User: The target is a chromosome partitioning protein from Bacteroidota, possibly a single domain of it.

Target sequence: MSKIITIAHQKGGVGKSTLALNLSYRFSHDVKIALTDVDPQGTIMNLKGLVEDFDIINFDNVKKLKKSEYDVVFIDSPPYIIETIQPIFEESDFVLVPTKVGVPDIMAISTTIDLIKKAQKKNKNLKAAIVLNMLKPNVKIKEQAIEQLKKYDLPILSSIHDRISYGSSFLNGGVISSNDKQAKDEIEKLSNEILNLL

Starting antibody Fv, numbered sequentially along each chain: VH: QVQLQESGPGLVKPSQTLSLTCTVSAYSISSRYSWNWIRQHPGKGLEWIGYINNTRRIKYNPSLKSRVTISRDTSKNQFSLKLSSVTAADTAVYYCARKPPYLMLDSWGQGTTLTVSS VL: DIQMTQSPSSLSASVGDRVTITCRASQNIQNRLAWYQQKPGKVPKPLIYSASNLQSGVPSRFSGSGSGTDFTLTISSLQPEDVATYFCHQNVLPPYTFGAGTKLELK

Computed backbone of the complex, before any changes:
């Protein structure tokens, strides 16, 4: 049975999928993985066939994905498609919730957290965690965001900073294969934290 | 330095299955590379057949997909090609080769000639 | 499938000549092009990866250029040991196609 890791990000648009891509690159070093986007017109799906390290596949049915040939399937899904995301969470082994540090961003994930907790009632093995994404240098804002996130009662994993390499390397093996040591260390650390919670 | 060596029959009859093995030395086939099969028809160019990589990800040339199987045996440090239902058009020199992701086939075996003849 | 068109199909040149071989892709392949040298009776030898980067151990008289759809292999001063067939190869999309080759001979 394939492990399902769902990335439940807050909004559609340019750049939103770089975390899913970079985690897929890192995991693909060790295991056979696929990446899919719930949105068939999403940015990830435009890369189908262009990535050498893993498969980008059409989203169909999460139960079929669990029976697939892959060790891990990453599902990239925006949380505002509630009717679609609830069945996905119910079949996921892990849900990662990226958020920015702003108060509106942190407040916006509350619906996603509620859906995760609802899905955990039906899926007792479902794990979940929050990650601060696209951080700019500001230690006080980061610390304030972490304090606000404690109310959601989920692990807060190591942060991902806003770096050019996250976007510029995704057709050449992602940051894990780049010259950006800090981005490599961030992805490596985050990947290990996800594995430890699985 | 990595070394690759093909082995298999030199002659196969039409309709039979070709089976070739590539033995890899000095590097593990669990290393982060793709392990490729390429063939070269008499007096013609090179044709990529397919690969298997370190995580068992497999890709085939669509023109051969219905007849080709690539597999690996990590305990023997080998990867293999099976091509079913061969015809005279499958007569070629068959190479195994290693490829770092995104770059080029950086190490080739010596090649083994397959002749399909009744 | 991405077609790789090499020209010329064959050429003759003298020792010391500047030799240019071209390869055209049927669609944009960025810089994901490799060049191989194959001498008679031998296996293909890696020359150039990513359009312009020399493989280790390749003489500096070899160079590659181009991006997108048009690529060039240049030998700045032909040597007798450069008699071979040269192949280009794209590695953007499966099937990873080769050009038909350019046979280089001495006059």
């Amino acid at each position: 049975m394939s492990k399902i890791i769902t990335i439940a990000h807050q909004k559609g648009g340019v750049g939103k999928s770089t975390l899913a891509l970079n985690l897929s690159y890192r995991f693909s070093h060790d295991v056979k993985i696929a990446l899919t986007d719930v949105d068939p017109q999403g940015t990830i799906m435009n890369l189908k066939g262009l990535v050498e390290d893993f498969d980008i596949i059409n989203f169909d049915n999460v139960k079929k994905l669990k029976k697939s040939e892959y060790d891990v399937v990453f599902i990239d899904s925006p949380p505002y498609i509630i009717e679609t995301i609830q069945p996905i969470f119910e079949e996921s082994d892990f849900v990662l919730v990226p958020t920015k540090v702003g108060v509106p961003d942190i407040m916006a994930i509350s619906t996603t957290i509620d859906l995760i907790k609802k899905a955990q009632k039906k899926n007792k093995n479902l794990k979940a965690a929050i990650v601060l994404n696209m951080l700019k240098p500001n230690v006080k804002i980061k610390e304030q965001a972490i304090e606000q996130l404690k109310k959601y009662d989920l692990p807060i994993l190591s942060s991902i900073h806003d770096r050019i390499s996250y976007g510029s390397s995704f057709l050449n093996g992602g940051v894990i294969s780049s010259n950006d040591k800090q981005a490599k260390d961030e992805i490596e650390k985050l990947s290990n934290e996800i594995l430890n919670l699985l | 330095q990595v070394q690759l060596q093909e082995s298999g029959p030199g002659l196969v009859k039409p309709s039979q299955t070709l089976s070739l093995t590539c033995t890899v030395s000095a590097y593990s086939i669990s290393s982060r590379y793709s392990w490729n099969w390429i063939r070269q028809h008499p007096g013609k160019g090179l044709e990529w057949i397919g690969y298997i990589n370190n995580t068992r990800r497999i890709k085939y040339n669509p023109s051969l997909k219905s007849r080709v199987t690539i597999s690996r045996d990590t305990s023997k440090n080998q990867f293999s090609l099976k091509l079913s239902s061969v015809t005279a058009a499958d007569t070629a020199v068959y190479y195994c080769a290693r490829k770092p992701p995104y770059l080029m086939l950086d190490s080739w075996g010596q090649g083994t000639t397959l002749t399909v003849s009744s | 499938d991405i077609q790789m068109t090499q020209s010329p199909s064959s050429l003759s040149a003298s020792v010391g000549d500047r030799v240019t071989i071209t390869c055209r892709a049927s669609q944009n392949i960025q810089n994901r092009l490799a060049w191989y040298q194959q001498k008679p009776g031998k296996v293909p030898k890696p020359l150039i990866y990513s359009a312009s980067n020399l493989q280790s151990g390749v003489p500096s008289r070899f160079s590659g250029s181009g991006s997108g759809t048009d690529f060039t292999l240049t030998i700045s001063s032909l040597q007798p040991e450069d008699v071979a067939t040269y192949f280009c190869h794209q590695n953007v999309l499966p099937p990873y196609t080769f050009g038909a080759g350019t046979k280089l001979e001495l006059k």

Model: Every structure and outcome here comes from computational prediction, and none reflects a measured affinity.

User: VL Tyr96, in CDR-L3, makes no steady contact with the target. True or false: Tyr96Trp would boost affinity.

Model: True, predicted affinity goes up. The tryptophan packs against target Glu52, probably because its larger ring spans a gap that tyrosine leaves open. This mutant becomes the reference, the best design so far and the base for further mutations.

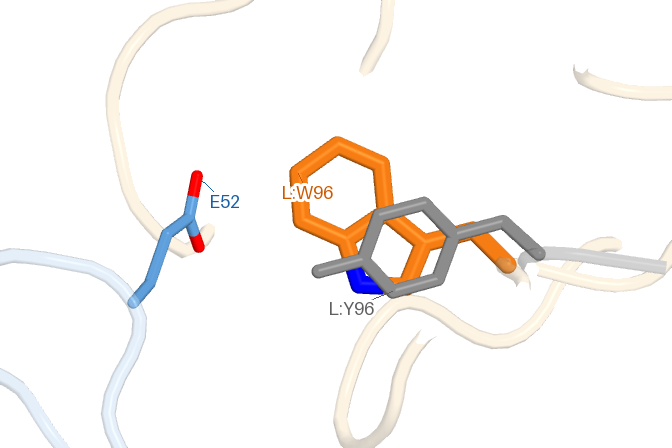
VL Tyr96Trp beside target Glu52, with the old side chain in gray, the new one in orange and target residues in blue. Here and below, any dashes link polar atoms that lie close in one sampled model; only those that persist from model to model count as bonds in the text.

User: VH Pro101, in CDR-H3, only grazes target Glu52 and Asp53. Any binding benefit from Pro101His?

Model: None. It's a predicted liability. Histidine packs on both residues and hydrogen-bonds to Asp53, but VH Arg32 loses its salt bridge to Asp53, and VH Arg57 loses contacts with target Asp53 and Phe54. The new contacts seem to come at the expense of better ones, so proline stays.

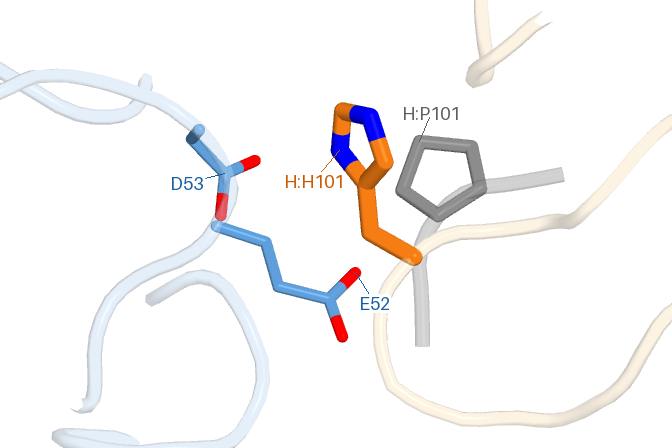
VH Pro101His with target Glu52 and Asp53.

User: Is binding better after VH Pro101Gly, at that same lightly touching position, or not?

Model: Not. It's predicted to be far worse, and the mutant has no reliable docked pose. Proline restricts the backbone while glycine frees it, so the proline may matter mainly for holding CDR-H3 in shape.

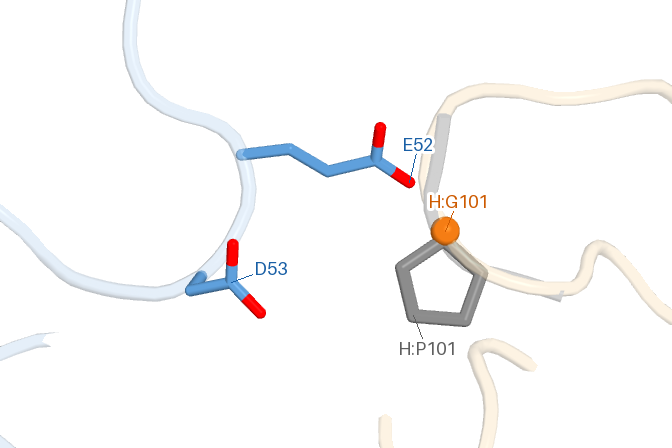
VH Pro101Gly laid onto the reference pose, with target Glu52 and Asp53.

User: VH Thr55, in CDR-H2, rests against target Asp30, Val31 and Lys32. Does Thr55Trp give better affinity than the reference has?

Model: No, much poorer predicted affinity. Tryptophan touches the same three residues and adds a hydrogen bond from its backbone to Lys32. However, VH Asn54 loses its hydrogen bond to the target His29 backbone, VH Arg56 its salt bridge to target Asp71, and VH Arg57 its packing on target Asp53. The bulky ring probably pushes the loop out of position.

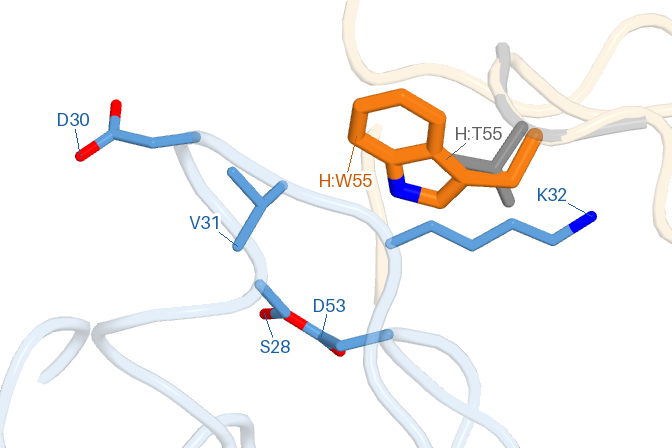
VH Thr55Trp, with the reference laid onto the mutant's pose, near target Asp30, Val31 and Lys32.

User: VH Tyr51, also in CDR-H2, just brushes target Glu52. Will the target be bound less tightly after Tyr51Ser?

Model: Yes, less tightly, by prediction. Serine makes no lasting contact with the target. So small a loss of contact hardly explains the result, though the aromatic ring may also support neighboring binder side chains.

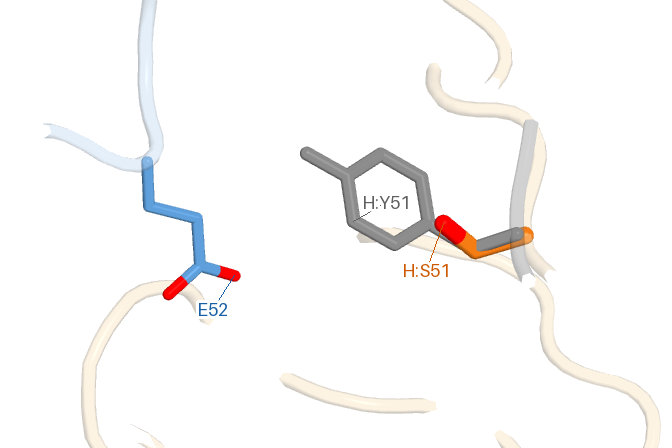
VH Tyr51Ser beside target Glu52.

User: VH Arg32, in CDR-H1, packs on and hydrogen-bonds to target His29, and forms a salt bridge with target Asp53. Would Arg32Gly disrupt binding?

Model: Yes, modelled binding is disrupted. Glycine keeps none of these contacts, and new packing of VH Arg57 on target Asp55 doesn't compensate. Arginine likely suits this spot because it is long enough to reach both the helix carrying His29 and the acidic loop carrying Asp53.

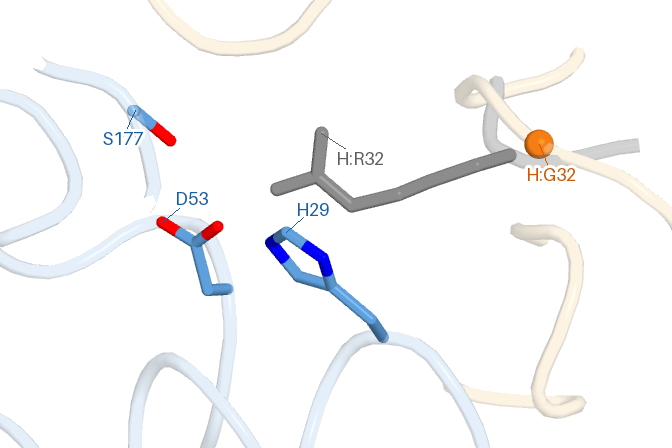
VH Arg32Gly with target His29, Asp53 and Ser177.

User: VH Asn54, in CDR-H2, hydrogen-bonds to the backbone of target His29. True or false: Asn54Arg would boost affinity.

Model: False; predicted affinity goes down sharply. Arginine keeps that bond, packs on His29 and gains a salt bridge to target Asp30, while VH Arg56 loses its bridge to target Asp71. These contacts don't explain so large a drop. Perhaps the compact asparagine fits the loop better.

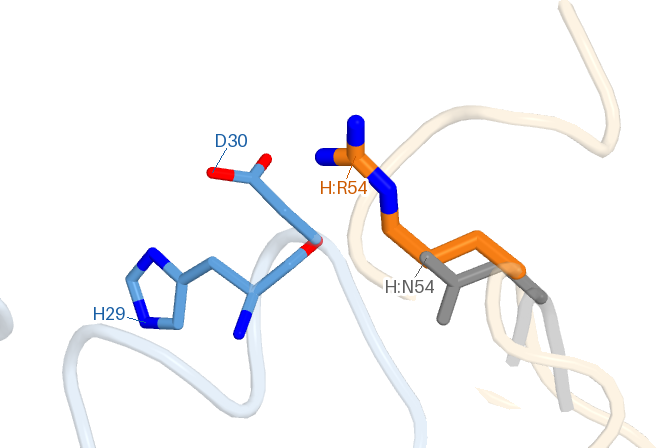
VH Asn54Arg with target His29 and Asp30.

User: Back to VH Thr55, which lies against target Asp30, Val31 and Lys32. Any binding benefit from Thr55Asp?

Model: None. It's a severe liability in the prediction, and no dependable pose emerges. Aspartate would put a negative charge near target Asp30 and remove threonine's methyl group. Taken with the tryptophan result, this suggests the site prefers something small and uncharged.

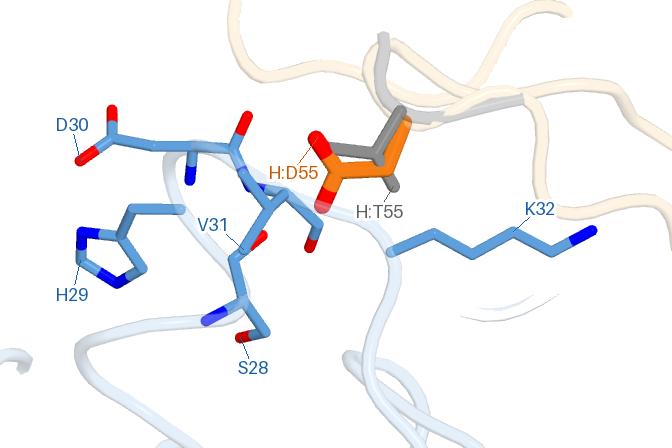
VH Thr55Asp laid onto the reference pose, with target Ser28 through Lys32.

User: VH Tyr102, in CDR-H3, packs on target Glu52, Asp53, Asn172 and Gly173. It also hydrogen-bonds to Asp53 and, through its backbone, to Glu52. Is binding better after Tyr102Asp, or not?

Model: Not. The prediction is far worse, with no trustworthy placement on the target. The mutation removes a ring that spans two target loops and would bring a carboxylate close to two acidic residues, so lost packing and repulsion probably both contribute.

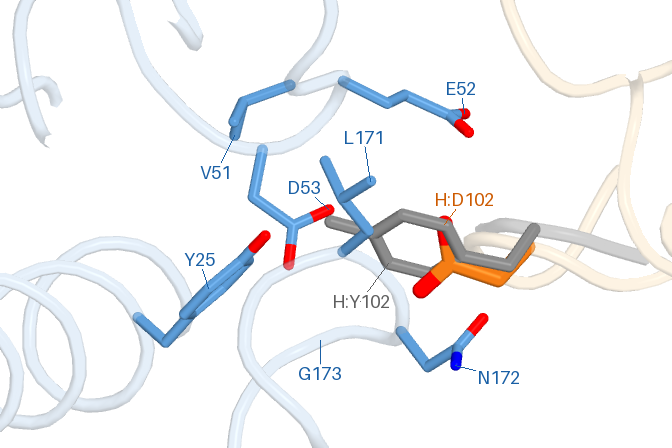
VH Tyr102Asp with target residues including Glu52, Asp53, Asn172 and Gly173.

User: VH Pro101 sits at the edge of that acidic pair, hardly touching it. Does Pro101Lys give better affinity than the reference has?

Model: No, far poorer computed affinity. Lysine packs on target Glu52 and forms a salt bridge with Asp53, while VH Thr55 loses its packing on target Lys32. All three replacements for this proline fare worse, even with a complementary charge, which points to a role in loop shape.

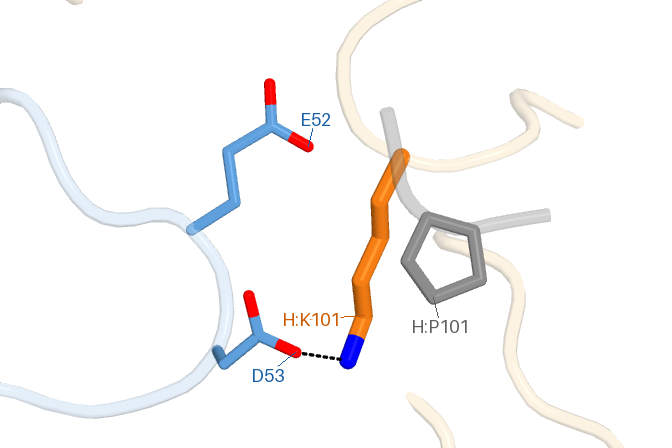
VH Pro101Lys with target Glu52 and Asp53.

User: Consider VH Tyr102 again, with its ring against both target loops. Will the target be bound less tightly after Tyr102Asn?

Model: Yes, it's expected to be bound less tightly. Asparagine keeps only the hydrogen bond from its own backbone to target Glu52. The setback is milder than with the similarly sized aspartate, suggesting that losing the ring is costly and a negative charge adds to the cost.

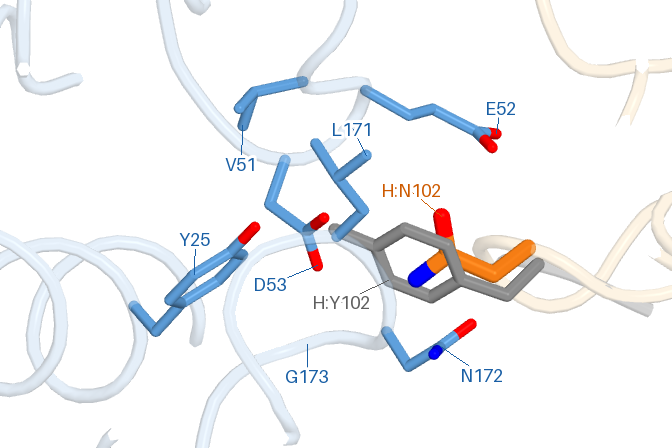
VH Tyr102Asn with target residues including Glu52, Asp53, Asn172 and Gly173.

User: VH Arg57, in CDR-H2, hydrogen-bonds to the backbones of target Glu52 and Phe54, packs on Asp53 and Phe54, and forms a salt bridge with target Asp55. Would Arg57Ile disrupt binding?

Model: No, it greatly enhances predicted binding. Isoleucine gives up those polar bonds and packs on target Lys32 and Phe54, while VH Tyr51 gains a hydrogen bond to the Glu52 backbone. A compact hydrophobic side chain may fit here at less cost than a long, flexible one that must shed water, and may leave room for the tyrosine. This mutant, which retains VL Trp96, is the new reference.

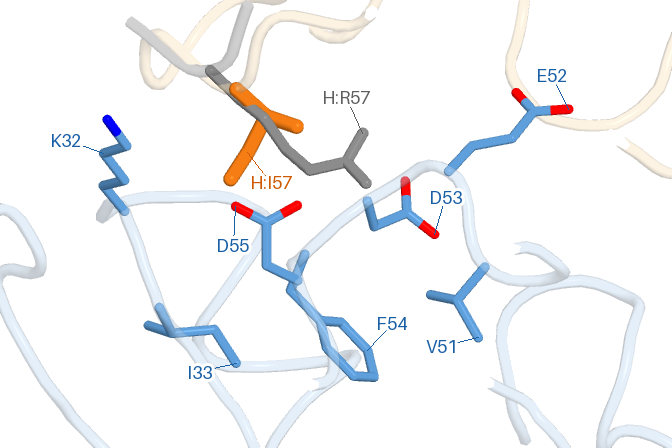
VH Arg57Ile with target residues including Lys32, Glu52, Phe54 and Asp55.

User: Next door, VH Arg56 forms a salt bridge with target Asp71. True or false: Arg56Glu would boost affinity.

Model: False; predicted affinity stays about level. The salt bridge disappears, and the glutamate's backbone hydrogen-bonds to target Lys32. Either the two changes offset each other or the bridge contributes little. The reference keeps arginine.

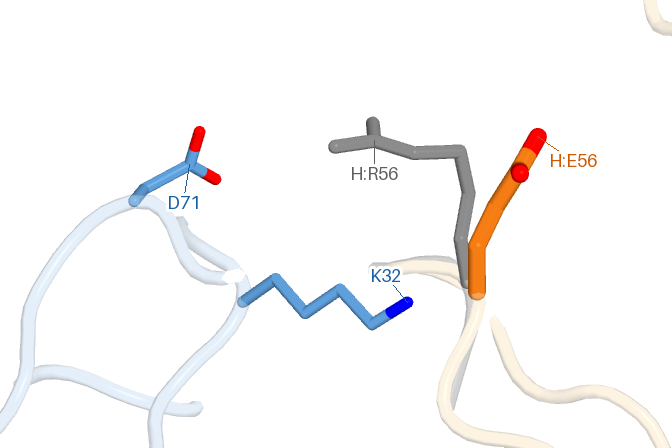
VH Arg56Glu with target Lys32 and Asp71.

User: VL Val92, in CDR-L3, makes only glancing contact with target Gly49 and Leu50. Any binding benefit from Val92Phe?

Model: Yes, a predicted benefit. Phenylalanine packs on Leu50, probably covering hydrophobic surface that valine is too short to reach well. The mutation joins VL Trp96 and VH Ile57 in the reference.

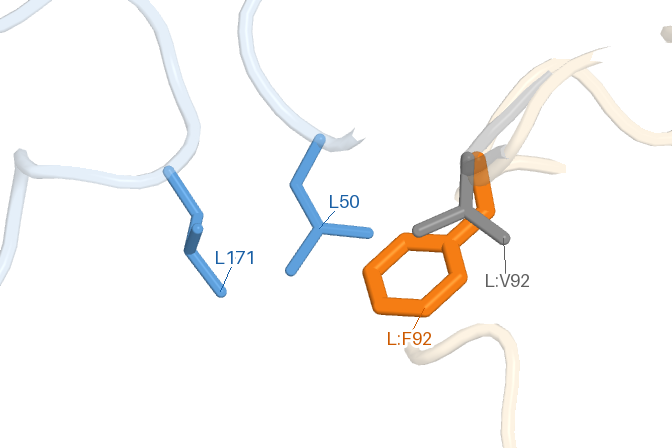
VL Val92Phe with target Leu50 and Leu171.

User: VL Pro94, in the same loop, only skims target Gly49. Is binding better after Pro94Met, or not?

Model: Better, yes, according to the prediction. Methionine packs on target Gly49 and Glu52 and makes a backbone-to-backbone hydrogen bond with Gly49. VH Lys59 also gains a hydrogen bond to the target Phe54 backbone. Proline has no backbone NH, so replacing it plausibly supplies a missing donor as well as a longer side chain. This mutation is kept too.

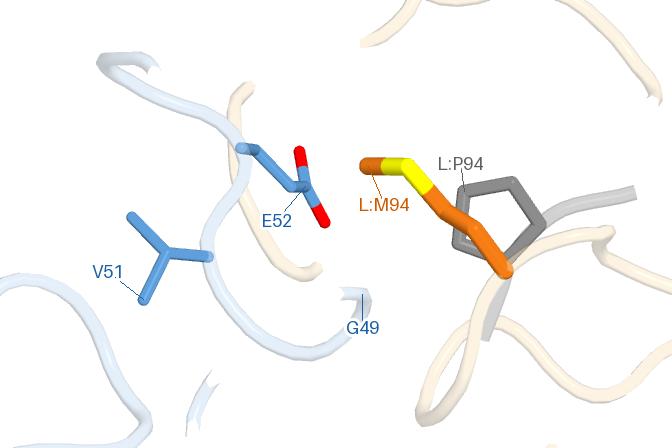
VL Pro94Met with target Gly49, Val51 and Glu52.

User: Which design comes out best overall?

Model: The one combining VH Arg57Ile with VL Val92Phe, Pro94Met and Tyr96Trp. It is predicted to bind far better than the starting design, with a confidently modelled interface.

Final sequences: VH: QVQLQESGPGLVKPSQTLSLTCTVSAYSISSRYSWNWIRQHPGKGLEWIGYINNTRIIKYNPSLKSRVTISRDTSKNQFSLKLSSVTAADTAVYYCARKPPYLMLDSWGQGTTLTVSS VL: DIQMTQSPSSLSASVGDRVTITCRASQNIQNRLAWYQQKPGKVPKPLIYSASNLQSGVPSRFSGSGSGTDFTLTISSLQPEDVATYFCHQNFLMPWTFGAGTKLELK

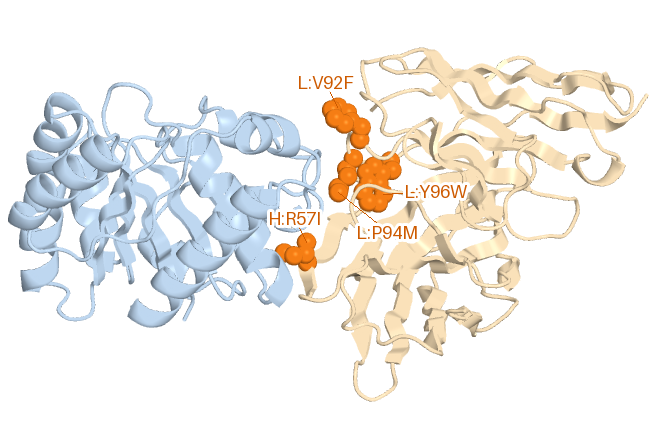
The final complex, with the target in pale blue, the binder in pale orange and side chains that differ from the start as orange spheres.

User: What does this target want from a binder?

Model: The predictions favor a close fit around the target stretch from Gly49 to Asp55, centered on Glu52. That glutamate forms salt bridges with VH Lys99 and VL Arg32, takes a hydrogen bond to its backbone from VH Tyr51, and is covered by VH Tyr102, VL Met94 and VL Trp96. VH Arg32 pairs with target Asp53 and VH Lys59 with target Asp55. Of these positive residues, only VH Arg32 is tested by mutation.

Around those charges, the predictions favor hydrophobic packing: isoleucine at VH 57 against target Lys32 and Phe54, phenylalanine at VL 92 against target Leu50 and Leu171, and tryptophan at VL 96. At VL 94 they favor methionine, whose backbone can bond to target Gly49. They also favor keeping the tyrosines at VH 51 and 102, proline at VH 101, and the small, neutral VH Asn54 and Thr55 beside target His29 to Lys32. VH 56 tolerates either arginine or glutamate.

Avoid bulk at VH 54 and 55, negative charge at VH 55 and 102, and replacing VH Pro101. Avoid adding salt bridges for their own sake, too: the new ones at VH 54 and 101 accompany much weaker predicted binding, while the largest predicted gain gives one up.